Mutational analysis of a minibinder designed against RecX

The target was the regulatory protein RecX from Actinomycetes.

Target sequence: MGDPGSAGRRSRSATPERAADREPDPYDVARTIVLRQLTMAPRSRKQLEDKLRAKGCADEVAETVLDRMSEVGLIDDQAFAGMVVRSQQATRGLGRRGIAQELRRKGVDDELIREQLDGIDDEAERDRAMELARKKMRTLQGLEYVVQQRRLAGMLARKGYSPSLVMSVVREVLQEDQVQTDD

Starting binder sequence: DDDDDDDDDDDDEDDEEMDKEQWKFFLKQAPKFLKFLKEDDFSPVYKVLLPLIKKRLKQALKNGFGDPGTKKIAKLLMKYVDEKDEELKKKK

All structures and effects on binding described here were predicted by computation, and none was measured.

1. The binder mutations Phe33Leu and Arg56Ile sharply decreased predicted affinity relative to the starting design. Phe33, in helix 2, had rested against target Leu35, Leu38, Thr39 and Leu74, whereas the smaller leucine only grazed Leu74. Arg56, in helix 3, had hydrogen-bonded to the backbone of target Thr39 and Met40, which an isoleucine side chain cannot do. The binder also moved on the target. Either loss could have been responsible, and the starting design was kept.

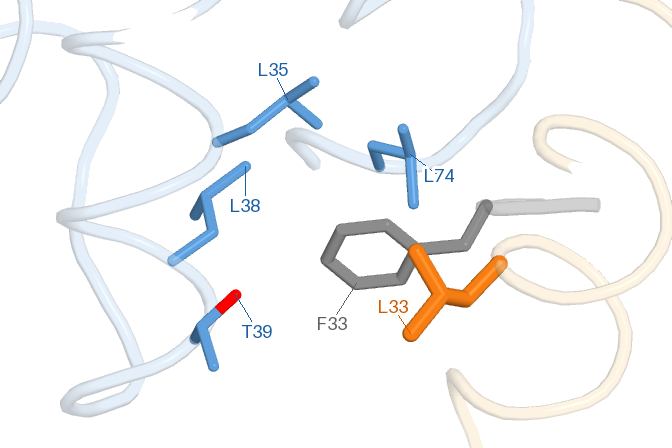
Phe33Leu is shown with the old side chain in gray, the new one in orange, and target Leu35, Leu38, Thr39 and Leu74 in blue. Dashes in these pictures mark polar contacts in a single prediction; the text follows the consensus of the predictions, so the two can differ.

2. Leu52Val with Arg56Lys, both in helix 3, was predicted to impair binding. Leu52 had leaned on target Arg36, which the shorter valine scarcely reached. Lysine kept the positive charge and the hydrogen bond to the target Met40 backbone but lost the one to Thr39, suggesting that arginine's broader guanidinium group was better suited to bridging them. Neither mutation was retained.

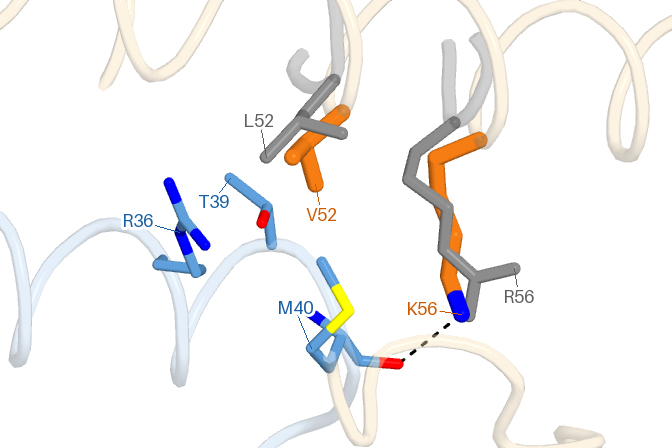
Arg56Lys and Leu52Val are shown with target Arg36, Thr39 and Met40.

3. The variant carrying Met18Gln and Gln29Tyr was expected to be a weaker binder and was set aside. In the loop before helix 2, Gln18 gained a hydrogen bond to the target Met40 backbone but lacked methionine's contact with Pro42. In helix 2, Tyr29 bonded to target Asp76 in place of the Gly73 and Leu74 backbone. The binder moved, and its Glu39 and Tyr46 lost target Arg68 and Arg31, respectively. The new bonds apparently did not compensate.

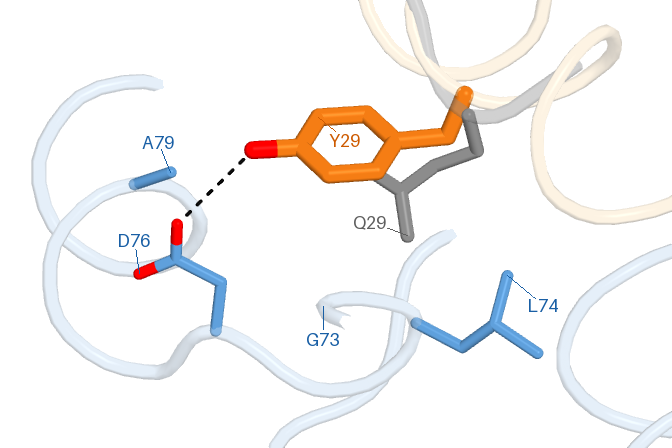
Gln29Tyr is shown with target Gly73, Leu74, Asp76 and Ala79.

4. With Glu21Gln and Gln22Met in helix 2, predicted affinity decreased greatly. Neutralizing Glu21 removed its salt bridge to target Arg86, while Met22 touched target Ala41 and Pro42 rather than Pro42 and Met83. The binder settled differently, and its Met18 and Asp19 lost packing contacts. The missing charge pair was a plausible cause, although it was not tested alone. The variant was discarded.

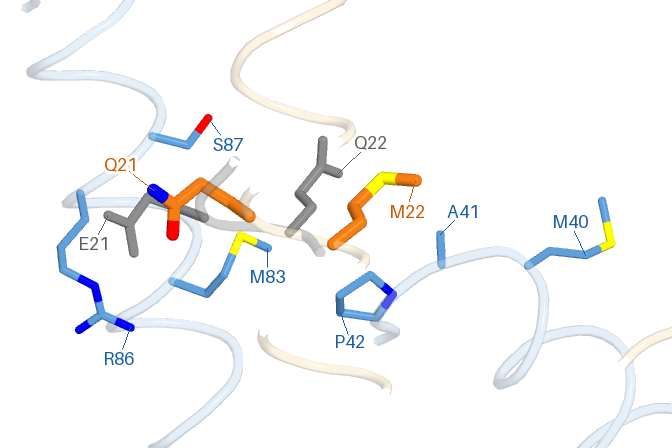
Glu21Gln and Gln22Met are shown with target Ala41, Pro42, Met83, Arg86 and Ser87.

5. Glu16Pro and Ser43Asp together were predicted to impair binding and were not kept. Loop residue Glu16 had formed a main-chain hydrogen bond with target Met40 and a salt bridge with Arg43. Proline, which lacks both an amide hydrogen and a charge, made no lasting contact. In helix 3, Asp43 lost serine's hydrogen bond to target Asp28 and may have been repelled by that acid.

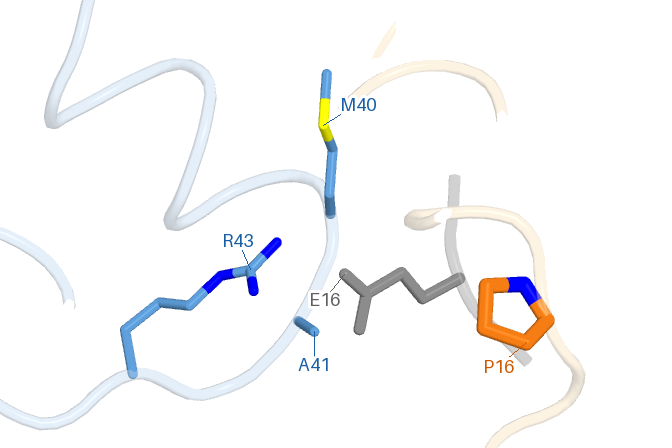
Glu16Pro is shown with target Met40, Ala41 and Arg43.

6. Asp12Trp with Glu13Asp left predicted affinity about the same. In helix 1, Asp12 had only brushed target Met40, whereas tryptophan lay against Ile33 and Arg36. Shortening the adjacent binder loop residue, Glu13, removed its salt bridges to target Arg36 and Lys51. Gain and loss may have cancelled, or both may have mattered little. The starting design remained the best design so far.

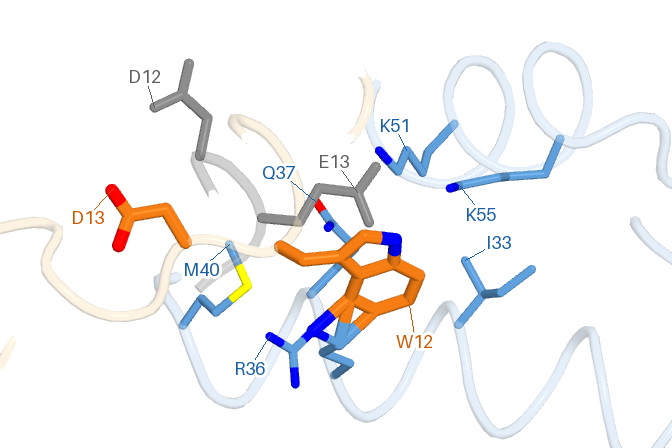
Glu13Asp and Asp12Trp are shown with target Ile33, Arg36, Met40 and Lys51.

7. Glu13Gln and Ser43Phe produced no appreciable change in predicted binding and were not adopted. Neither new side chain consistently reached the target, so the salt bridges to its Arg36 and Lys51 and the hydrogen bond to its Asp28 disappeared. Those interactions seemed dispensable, although the binder repositioned and a new contact between its Phe42 and target Arg31 may have compensated.

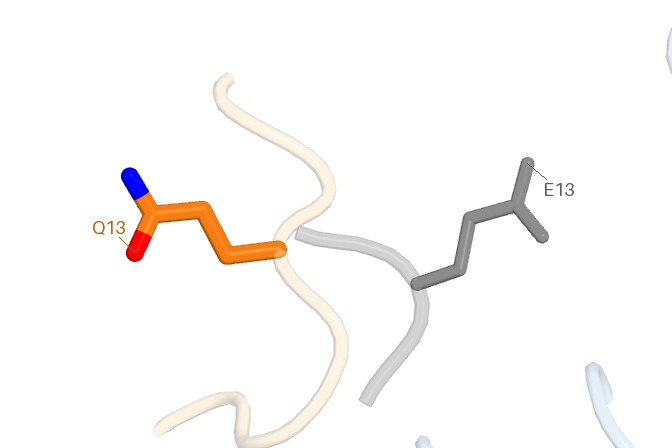
Glu13Gln is shown with the old binder superimposed on the new position and no target residue near enough to draw.

8. Predicted affinity decreased with Glu13Arg and Phe25Asn, and the pair was dropped. Phe25, in helix 2, had covered a hydrophobic target patch formed by Pro42, Ala79, Phe80 and Met83, which the small, polar asparagine hardly reached. Arg13 lost the glutamate's salt bridges. Because that loss had been tolerated in variants 6 and 7, removal of the ring was the likelier cause, though charge reversal may have contributed.

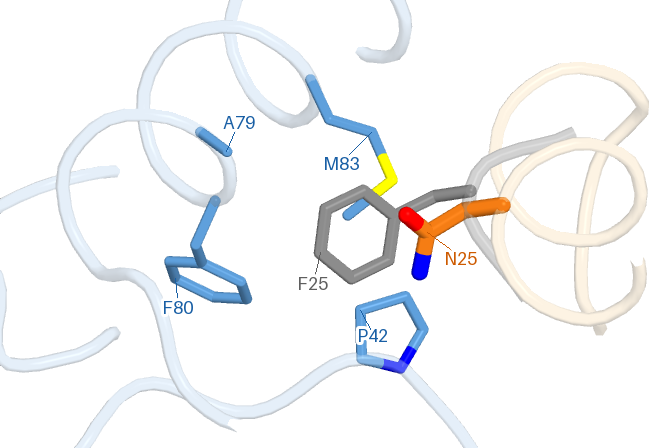
Phe25Asn is shown with target Pro42, Ala79, Phe80 and Met83.

9. Phe33Met with Phe36Tyr, both in helix 2, was predicted to improve binding. The flexible, nonpolar methionine retained contact with target Leu35, Leu38 and Leu74 but not Thr39. Tyrosine kept a ring against target Arg31, Leu35, Met69 and Leu74 but not Val72. Elsewhere, binder Val48 reached target Thr32, while binder Glu39 and Tyr46 lost their partners. The hydrophobic patch thus stayed covered, but the contacts did not clearly explain the gain. This variant became the best design so far.

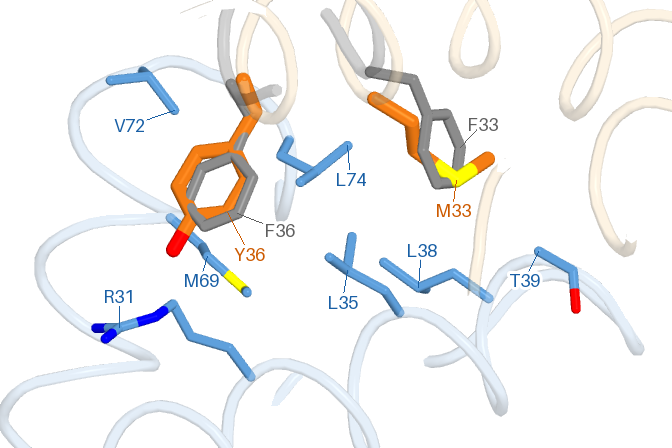
Phe36Tyr and Phe33Met are shown with target Arg31, Leu35, Leu38, Thr39, Met69, Val72 and Leu74.

10. Adding Asp10Glu and Leu49Ile to variant 9 increased predicted affinity. Position 10, in helix 1, made no persistent target contact with either acid. In helix 3, Leu49 had touched target Thr32 and Leu35, whereas isoleucine lay against Leu35 and Arg36. Binder Met33 traded target Leu38 for Thr39, and binder Gln29 took up Leu38. The β-branched isoleucine may have improved the local fit, but its effect was not isolated. Both mutations were carried forward.

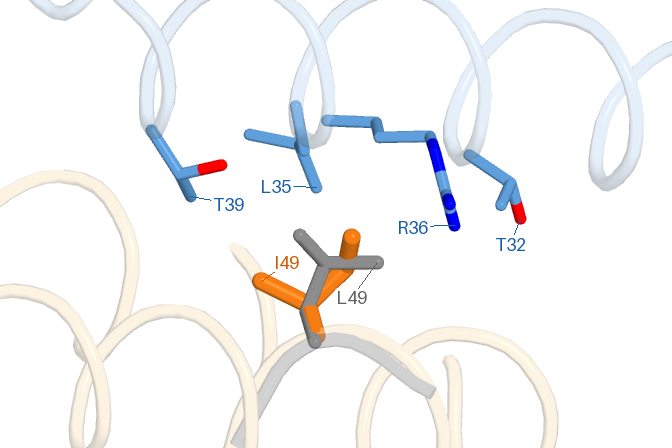
Leu49Ile is shown with target Thr32, Leu35, Arg36 and Thr39.

11. With Met18Phe and Trp23Tyr, the design was expected to be a weaker binder than variant 10. Position 23 did not engage the target before or after. Phe18 spread across target Met40, Ala41 and Pro42, where methionine had touched only Pro42. However, the binder shifted and its Glu16 lost the main-chain hydrogen bond to target Met40, so the ring may have crowded the neighboring loop residues. The variant was rejected.

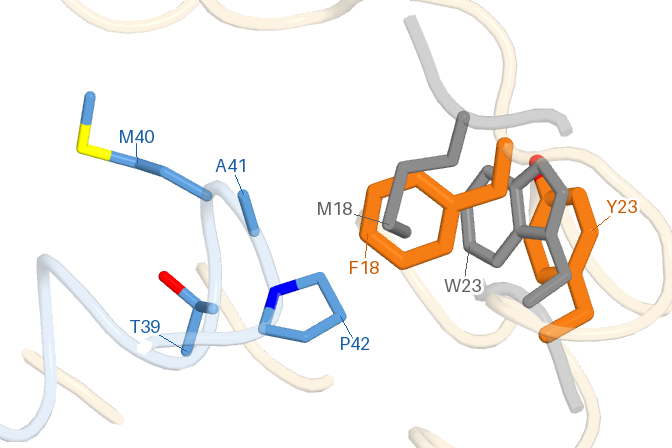
Met18Phe and Trp23Tyr are shown with target Thr39, Met40, Ala41 and Pro42.

12. Glu13Leu and the reversion Tyr36Phe left predicted affinity essentially unchanged. Leucine gave up the salt bridges that Glu13 now made with target Lys51 and Lys55. Phe36 lost tyrosine's hydrogen bond to target Arg31 but kept the same packing partners, suggesting that the ring mattered more than the hydroxyl. Variant 10 remained the best design so far.

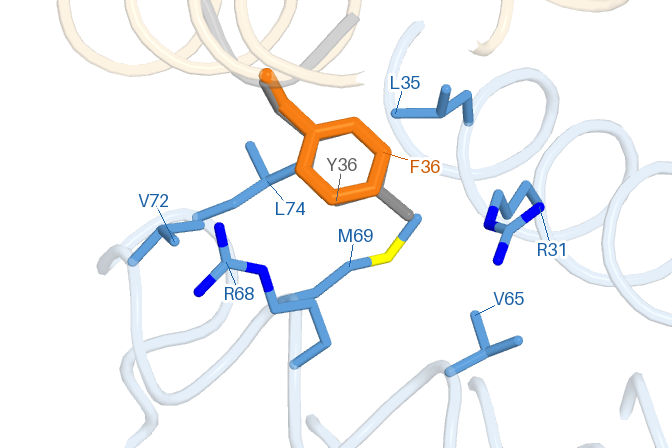
Tyr36Phe is shown with target Arg31, Leu35, Met69 and Leu74.

13. Asp6Gln with Asp19Lys, both in loops, was predicted to impair binding and was not retained. Position 6 had no stable target partner in either form. Asp19 had hydrogen-bonded to target Ser87 and touched Thr91, and the longer, positive lysine did neither. The binder moved, again separating its Glu16 from the target Met40 backbone. A short hydrogen-bond acceptor at position 19 may have helped to seat this loop.

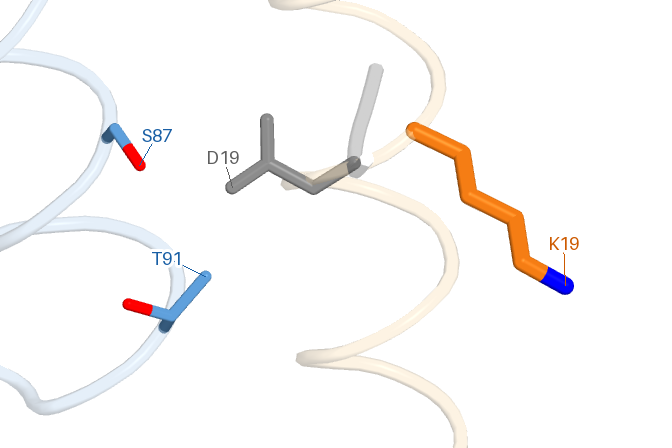
Asp19Lys is shown with target Ser87 and Thr91.

14. Asp19Gln and Arg56Tyr decreased predicted affinity. Glutamine, although able to accept hydrogen bonds, did not preserve the contacts with target Ser87 and Thr91. Tyr56 lay against target Thr39 and Met40 without arginine's bonds to their backbone, and in the displaced binder Glu16 lost its main-chain bond as well. Either mutation could have been costly, and both were discarded.

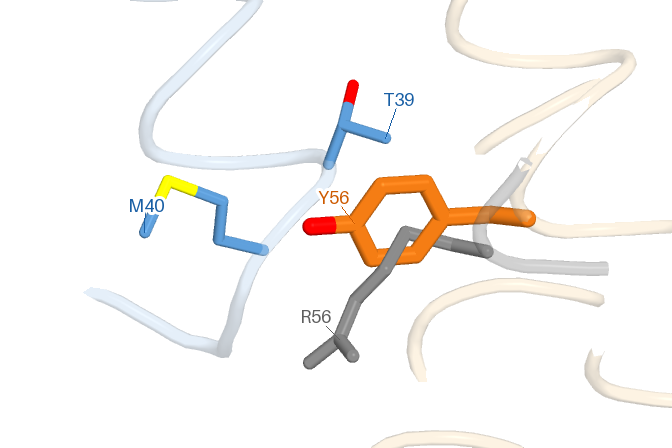
Arg56Tyr is shown with target Thr39 and Met40.

15. The variant with Gln22Asn and Phe25Tyr was expected to bind about as well as variant 10 and did not replace it. The shorter Asn22 kept target Pro42 but lost Met83, which binder Glu21 now touched. Tyr25 covered the same target patch as phenylalanine, consistent with a preference for an aromatic ring at this position.

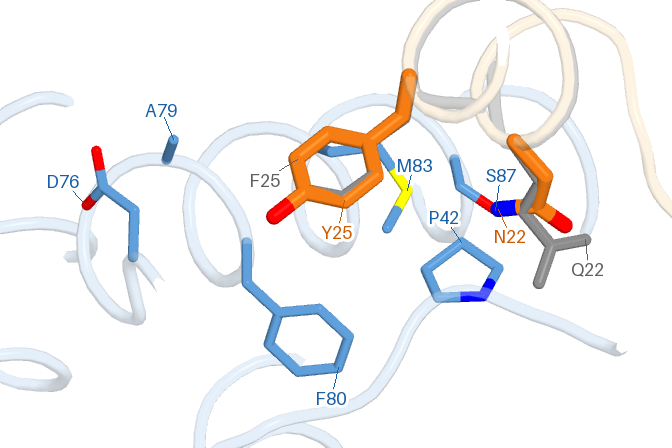
Phe25Tyr and Gln22Asn are shown with target Pro42, Ala79, Phe80 and Met83.

16. Predicted binding was little affected by Phe42Leu and Asn63Ser, and neither was kept. In the loop before helix 3, Leu42 reached target Arg31, where phenylalanine had made no lasting contact. Position 63, in helix 3, stayed out of the interface. The added loop contact appeared to contribute little.

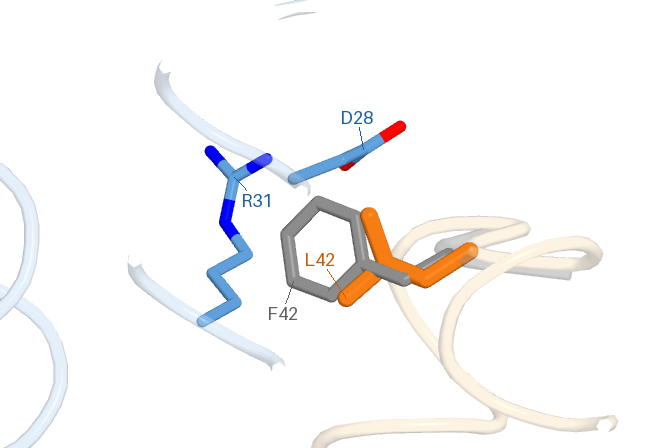
Phe42Leu is shown with target Asp28 and Arg31.

17. Glu21Asp with Phe42Leu left predicted affinity about level and was not adopted. Asp21 preserved the salt bridge to target Arg86 and the contact with Ser87. Taken with variant 4, this suggested that charge mattered more than length here. Leu42 did not engage the target this time, so its contact in variant 16 was probably marginal.

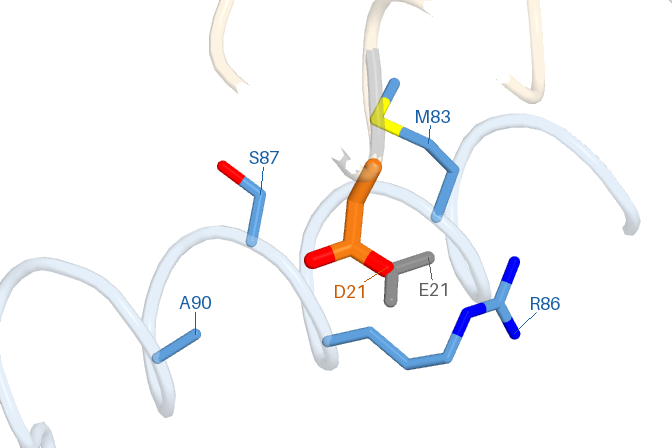
Glu21Asp is shown with target Met83, Arg86, Ser87 and Ala90.

Variant 10 was the best design overall. It carried Asp10Glu, Phe33Met, Phe36Tyr and Leu49Ile, had a confidently modelled interface, and was expected to be a stronger binder than the starting design.

Final binder sequence: DDDDDDDDDEDDEDDEEMDKEQWKFFLKQAPKMLKYLKEDDFSPVYKVILPLIKKRLKQALKNGFGDPGTKKIAKLLMKYVDEKDEELKKKK

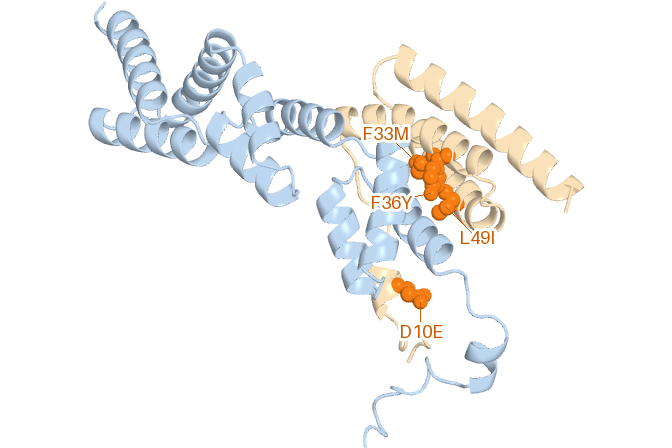
The final complex is shown with the target in pale blue, the binder in pale orange, and side chains that differ from the start as orange spheres.

The predictions favored a binder that covered two hydrophobic patches of RecX with helix 2. Phenylalanine or tyrosine at binder position 25 suited target Pro42, Ala79, Phe80 and Met83. Methionine at 33 and either of those rings at 36 suited the patch around target Leu35 and Leu74, supported by isoleucine at 49 in helix 3. The favored polar anchors were an acid at 21 for target Arg86, aspartate at 19 for target Ser87, and binder Glu16, Gln29 and Arg56 for the target backbone at Thr39, Met40 and Leu74. Binder positions 13, 42 and 63 appeared more tolerant.

The predictions disfavored variants that placed smaller side chains at 25, 33 or 52, removed the acid at 19 or 21, replaced Arg56, or introduced proline at 16 or a bulky ring at 18 or 29. Because the mutations were made in pairs, each of these single-position preferences remained an inference.